Mutations in a nanobody designed against Cas2

The target is the CRISPR-associated endoribonuclease Cas2 from Porphyromonas.

Target sequence: MSSKILIAYDISSHRCRQRVAKSLENYGIRVNKSVFICTIKTENQLNSLLDTFRPIISRKDSLFILPLCSRCYANAWFEEKKYSPKSRRKRKTKII

Starting nanobody, numbered sequentially along the chain: QVQLQESGGGLVQAGGSLRLSCAASGRTFGLQAMGWFRQAPGKEREFVATIFSIGNSRYYTDSVKGRFTISRDNAKNTVYLQMNSLKPDDTAVYYCAAGIIIRANFDYEDRYQYWGQGTQVTVSS

A model of the two together, with the target as the first chain:
Amino acid sequence: MSSKILIAYDISSHRCRQRVAKSLENYGIRVNKSVFICTIKTENQLNSLLDTFRPIISRKDSLFILPLCSRCYANAWFEEKKYSPKSRRKRKTKII
Amino acid sequence: QVQLQESGGGLVQAGGSLRLSCAASGRTFGLQAMGWFRQAPGKEREFVATIFSIGNSRYYTDSVKGRFTISRDNAKNTVYLQMNSLKPDDTAVYYCAAGIIIRANFDYEDRYQYWGQGTQVTVSS
Repeated sequence: MSSKILIAYDISSHRCRQRVAKSLENYGIRVNKSVFICTIKTENQLNSLLDTFRPIISRKDSLFILPLCSRCYANAWFEEKKYSPKSRRKRKTKII
Repeated sequence: QVQLQESGGGLVQAGGSLRLSCAASGRTFGLQAMGWFRQAPGKEREFVATIFSIGNSRYYTDSVKGRFTISRDNAKNTVYLQMNSLKPDDTAVYYCAAGIIIRANFDYEDRYQYWGQGTQVTVSS
């Protein structure tokens, strides 16, 4: 199964925030400072993401996942290319 | 705007089984997580299991893994908890909970917006 998801986060620690962003770049594109649109192809990928993120974030931090239907994703309006995972991976690490 | 009603609790001998049901009514369209917490006498309410809308991903607290199974019937807006190999330590009031979004920290109570009134499960030795 393949699903488009929106992931948004508010994480206090700069180091933890960078770890989350770096991991998310393997699954999708950053569409805002702390927001990614990702593709999850299997239940195992979602579980792996959650297992990676849960020990990194504290109770006061926020990370949430919102499933996107195909129509909602197709109609989404956002600026592209600024945060492409392939073209921005190293630059995101430098900037943040 | 969402009401949750648990059923299926009761008295059972150790080693027995129970199946809890949680029917959701009202504005159920946007529920992305449904799960179970429990509260034993004198203890804090603790996470038991949750199921997500994406891929029917399921998570369990360690003490119930392999014995409890959470499942969901989307047509009925109902979540089930099949509890097998019950132990006296499973004695508690079991609460159904529902959230409008999937959270990475899904085992905290404040991640869920809607709650049922609870159903008593008593496991005798």

Every structure here, and every gain, loss or tie in binding, is computed rather than measured.

Trial 1. Is the variant with Phe52 to Thr and Asp110 to Leu predicted to be the better binder? Result: No, predicted far worse. In the starting design, the parent here, CDR2's Phe52 rests on target Leu50 and CDR3's Asp110 forms a salt bridge with target Arg59. The variant cannot be placed reliably, and the lost ring, the lost charge or both could be responsible.

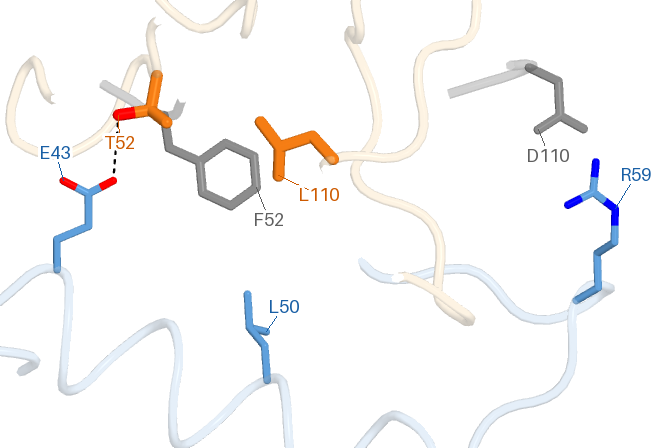
Phe52 to Thr and Asp110 to Leu with target Glu43, Leu50 and Arg59, showing old side chains in gray, new ones in orange and target residues in blue. These views use one predicted model apiece and draw its polar contacts as dashes; the text follows the consensus of the predictions, so the two can differ.

Trial 2. Does predicted binding survive Ile101 to Val intact? Result: No, it weakens sharply. This CDR3 isoleucine lies against target Phe64 and Leu66. Valine is just one carbon smaller, yet the model finds no dependable pose, so the starting interface may have little margin.

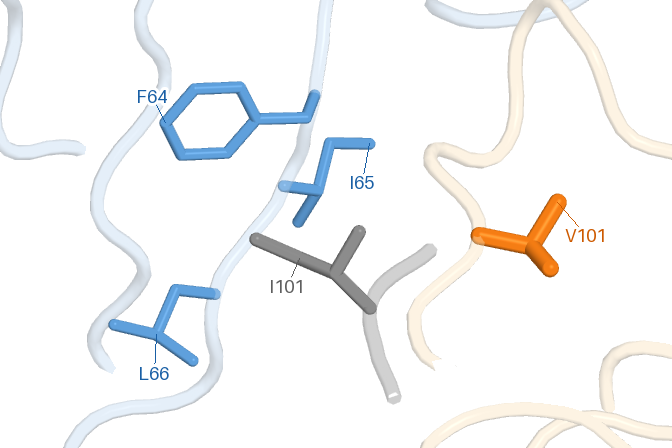
Ile101 to Val, overlaid on the parent's pose, with target Phe64, Ile65 and Leu66.

Trial 3. If the binder carried Ile54 to Val and Asp110 to Leu, would its predicted binding get stronger? Result: No, it would weaken greatly. Ile54 in CDR2 meets target Leu46 and Pro67. Valine has less reach toward them, and leucine cannot pair with target Arg59, but the uncertain pose leaves the cause open.

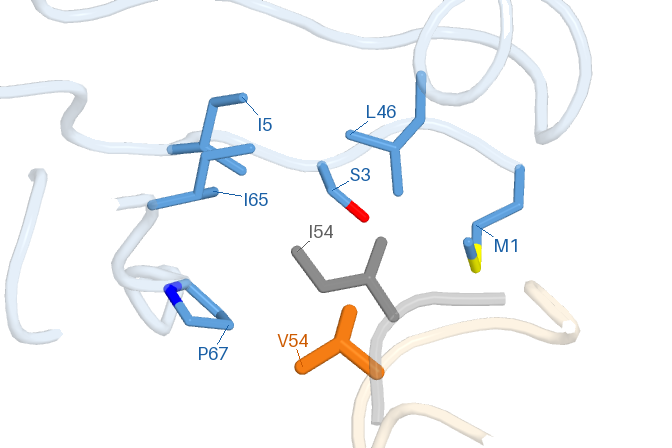
Ile54 to Val, overlaid on the parent's pose, with target residues including Leu46 and Pro67.

Trial 4. Is the variant with Asn56 to Val and Asp110 to Asn predicted to bind better? Result: No, predicted far worse, with no trustworthy pose. Asn56 in CDR2 only grazes target Glu43. Losing the charge that faces target Arg59 is therefore a plausible cause, though the mutations are not separated.

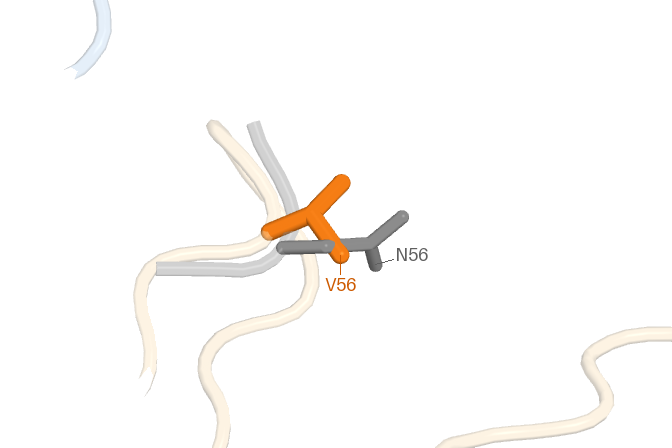
Asn56 to Val, overlaid on the parent's pose, with no target residue near enough to draw.

Trial 5. Does modelled binding survive Tyr59 to Asp and Asp110 to Glu intact? Result: No, it weakens severely, and the pose is unresolved. Tyr59 in CDR2 hydrogen-bonds to target Asn47 and covers target Leu50. Glutamate retains the charge at 110, so suspicion falls on replacing that ring with a short acid.

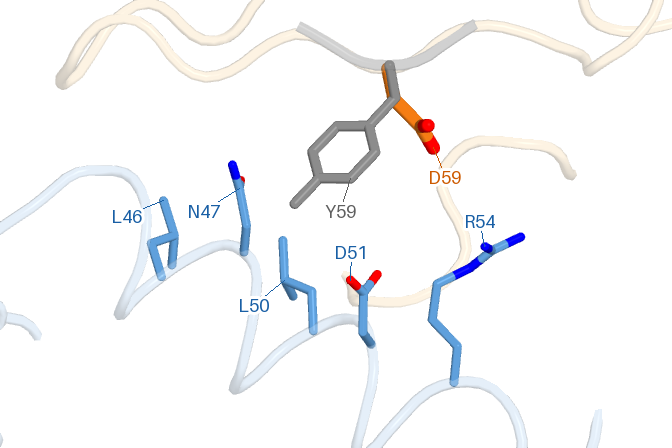
Tyr59 to Asp, overlaid on the parent's pose, with target Leu46, Asn47, Leu50, Asp51 and Arg54.

Trial 6. With Tyr59 to Trp and Asn105 to Phe, would predicted binding get stronger? Result: No, it would weaken instead. Asn105 in CDR3 touches target Ile57 and hydrogen-bonds to the backbone of target Ser58. Phenylalanine's side chain cannot make that bond, and tryptophan lacks Tyr59's hydroxyl. Either may matter, but the variant's placement is too doubtful to tell.

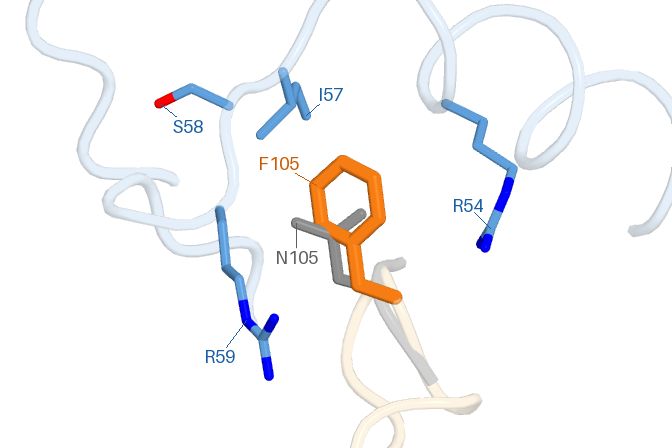
Asn105 to Phe with target Arg54, Ile57, Ser58 and Arg59.

Trial 7. Is the Ile54 to Lys variant predicted to be the better binder? Result: No, predicted far worse. No credible pose emerges. Lysine would bring a charge up against target Leu46 and Pro67, nonpolar residues that probably cannot compensate for the water it sheds.

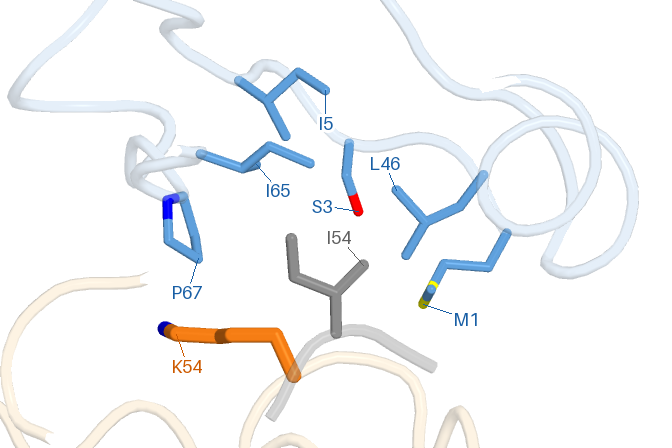
Ile54 to Lys, overlaid on the parent's pose, with target residues including Leu46 and Pro67.

Trial 8. Does predicted binding survive Gly55 to Phe intact? Result: Yes, and it improves greatly. The CDR2 glycine only brushes target Met1 and Glu43, whereas phenylalanine spreads across target Ile40, Lys41, Thr42, Glu43 and Leu46, probably burying surface that was left open. Binder Ser57 gains a hydrogen bond to target Glu43, and binder Arg111 gains one to the backbone of target Asp61. Binder Gln32 and Phe52 let go of target Pro67 and Leu50, respectively. This variant becomes the parent.

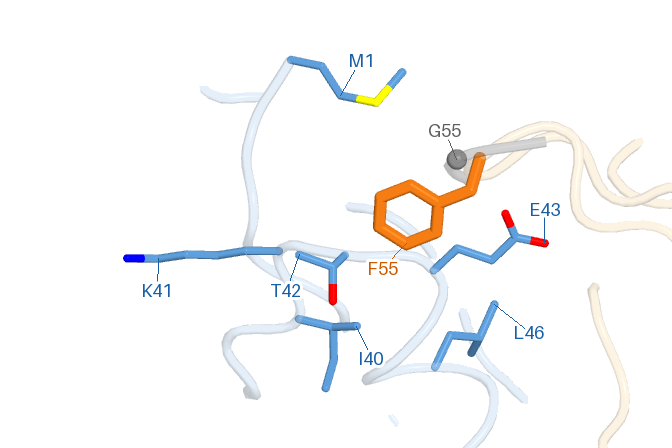
Gly55 to Phe with target Met1, Ile40, Lys41, Thr42, Glu43 and Leu46.

Trial 9. If the binder carried Ile101 to Leu and Asp110 to Thr, would its predicted binding get stronger? Result: No, it would weaken. Leucine reaches target Leu66 as well as Phe64, but threonine has no lasting contact. The salt bridge to target Arg59 disappears, as does binder Arg111's hydrogen bond to that residue's backbone. These losses may outweigh the added packing.

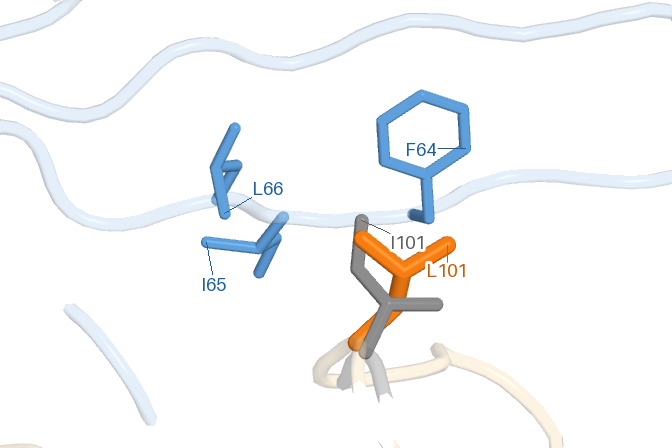
Ile101 to Leu with target Phe64, Ile65 and Leu66.

Trial 10. Is the Ala104 to Val variant predicted to bind better? Result: No, predicted comparable. Ala104 in CDR3 touches target Leu63, and its backbone hydrogen-bonds to target Arg54 and Leu63. Valine preserves all this and also reaches target Leu50, Phe53, Arg54 and Ile57. The contacts do not explain why a fuller fit brings no gain, and the parent keeps alanine.

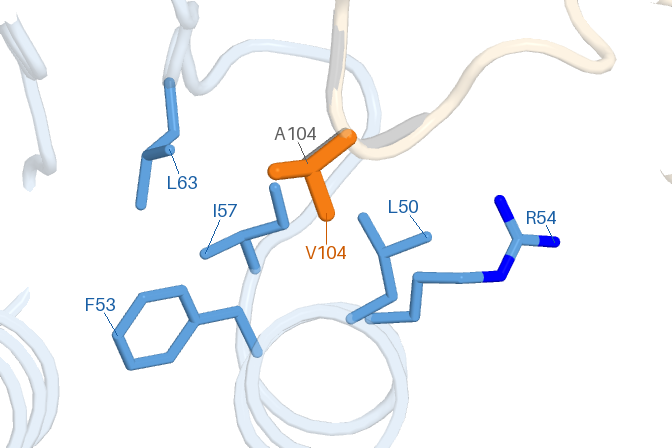
Ala104 to Val with target Leu50, Phe53, Arg54, Ile57 and Leu63.

Trial 11. Does modelled binding survive Ile54 to Leu and Asp110 to Glu intact? Result: Yes, and it improves. Leucine still meets target Leu46 and Pro67, glutamate still pairs with target Arg59, and binder Asn105 gains a hydrogen bond to the backbone of target Asp61. The same chemistry in slightly different shapes may fit better, though neither mutation can be credited alone. Both pass into the new parent.

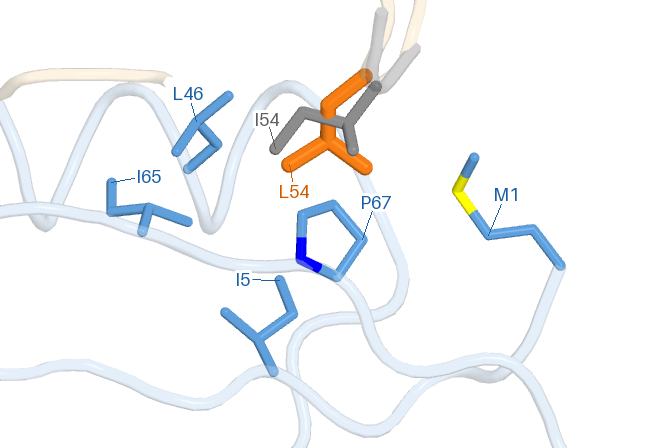
Ile54 to Leu with target Met1, Ile5, Leu46, Ile65 and Pro67.

Trial 12. With Glu110 to Gln, would predicted binding get stronger? Result: No, it would weaken sharply. Glutamine is similar in size but neutral, and the salt bridge to target Arg59 gives way to no persistent contact. Binder Phe52 regains target Leu50, and binder Asn105 bonds to the backbone of target Arg59, without making up the loss. This single mutation strongly suggests that the charge matters.

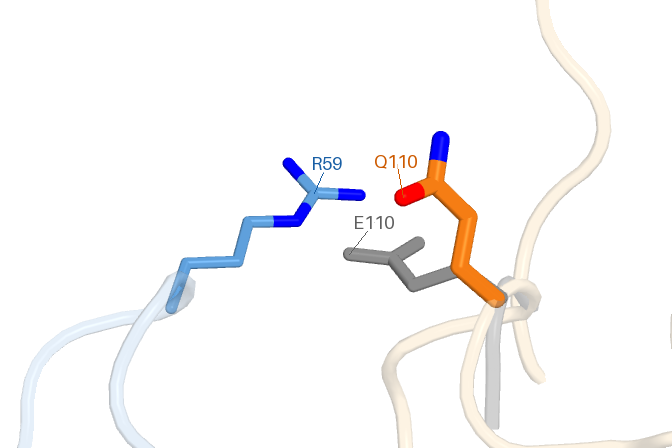
Glu110 to Gln with target Arg59.

Trial 13. Is the variant with Tyr59 to Phe and Arg103 to Lys predicted to be the better binder? Result: No, predicted worse. Phenylalanine stays against target Asn47 and Leu50 but loses the hydrogen bond to Asn47. In CDR3, lysine stays on target Phe64 but loses arginine's bond to target Ser62. Binder Ser57's bond to target Glu43 also goes, while binder Asn105 gains one to target Ser58's backbone. The lost polar links probably account for the drop.

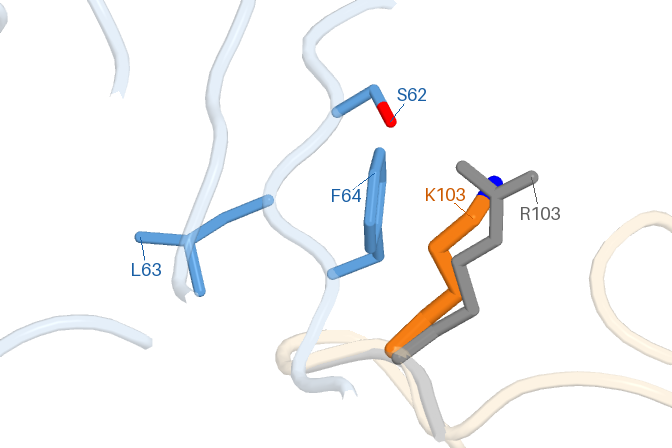
Arg103 to Lys with target Ser62, Leu63 and Phe64.

Trial 14. Does predicted binding survive Phe106 to Glu intact? Result: No, it weakens drastically, leaving no reliable pose. The CDR3 ring lies against target Arg54. An acid might seem a good partner for arginine, but binder Asp107 already supplies one, so glutamate may sacrifice a broad contact while crowding negative charges together.

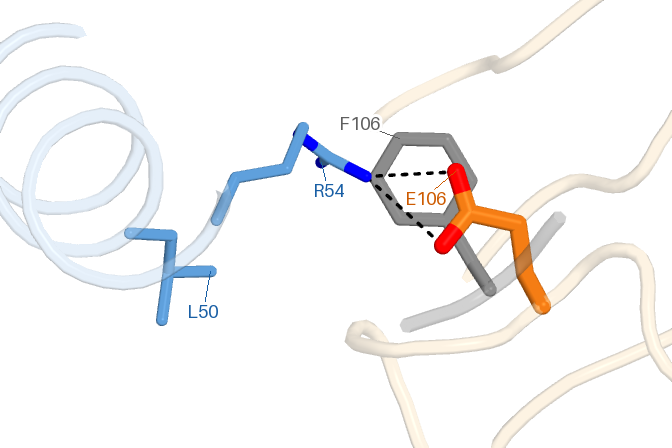
Phe106 to Glu with target Leu50 and Arg54.

Trial 15. If the binder carried Ile101 to Val and Ala104 to Val, would its predicted binding get stronger? Result: Yes, it would. Val101 stays on target Phe64, Val104 nestles among target Leu50, Phe53, Arg54, Ile57 and Leu63 with its backbone bonds intact, and binder Gln32 in CDR1 gains target Leu66. Singly, in earlier parents, the first mutation was predicted to be very harmful and the second neutral, so their effects appear to depend on context. This variant becomes the parent.

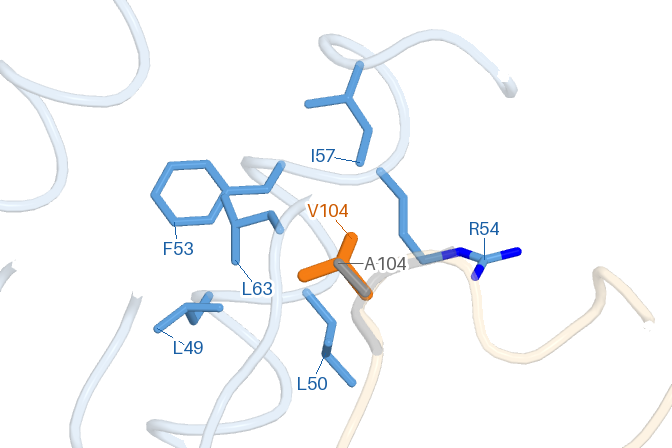
Ala104 to Val with target Leu49, Leu50, Phe53, Arg54, Ile57 and Leu63.

Trial 16. Is the variant with Val104 to Glu and Asn105 to Met predicted to bind better? Result: No, predicted far worse, and its pose is uncertain. Glutamate would push a charge into the largely hydrophobic pocket around target Phe53 and Leu63. That is the likelier problem, although methionine, replacing asparagine beside target Ile57, may contribute.

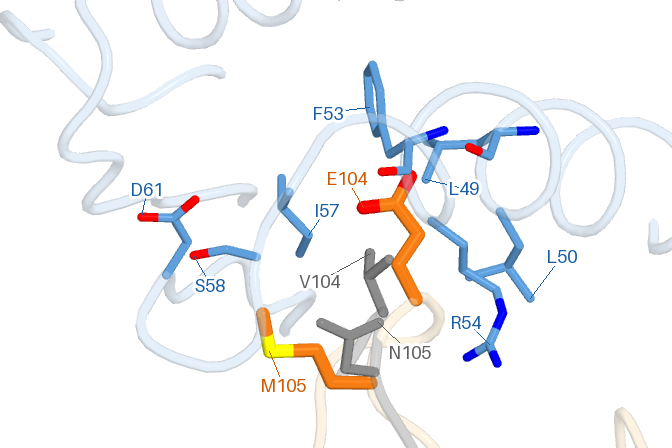
Val104 to Glu and Asn105 to Met, overlaid on the parent's pose, with target residues including Leu50, Phe53, Arg54 and Ile57.

The best design comes from trial 15 and carries Ile54 to Leu, Gly55 to Phe, Ile101 to Val, Ala104 to Val and Asp110 to Glu. It is predicted to bind far better than the start, with a confidently modelled interface.

Final sequence: QVQLQESGGGLVQAGGSLRLSCAASGRTFGLQAMGWFRQAPGKEREFVATIFSLFNSRYYTDSVKGRFTISRDNAKNTVYLQMNSLKPDDTAVYYCAAGIVIRVNFDYEERYQYWGQGTQVTVSS

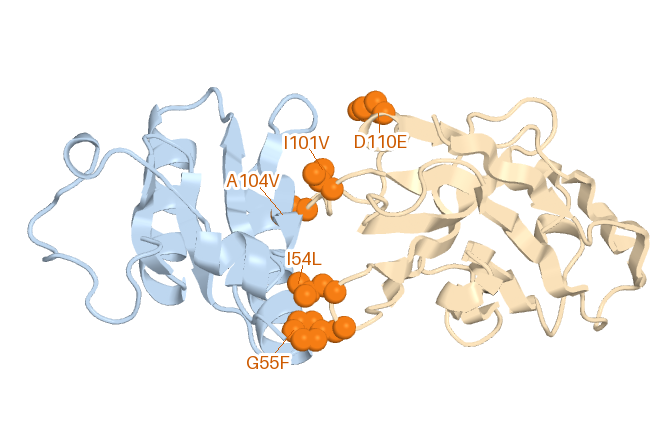
The whole final complex, with the target pale blue, the binder pale orange and the side chains that differ from the start as orange spheres.

Against this target, the predictions favor a CDR2 with phenylalanine at 55 covering the target's Ile40 to Leu46 region, a nonpolar residue such as leucine at 54 beside target Leu46, and tyrosine at 59 bonding to target Asn47.

In CDR3, they favor backbone pairing from binder residues 102 and 104 to the target strand at Ile65 and Leu63, with compact hydrophobic side chains at 101 and 104. Binder Arg103 bonds to target Ser62, binder Phe106 and Asp107 hold target Arg54, and an acid at 110 pairs with target Arg59.

The clearest things to avoid, by these predictions, are neutralizing position 110, putting lysine at 54 and replacing the ring at 106 with an acid. Paired mutations also caution against a charge at 104 and against giving up the hydrogen bonds at 59 and 103.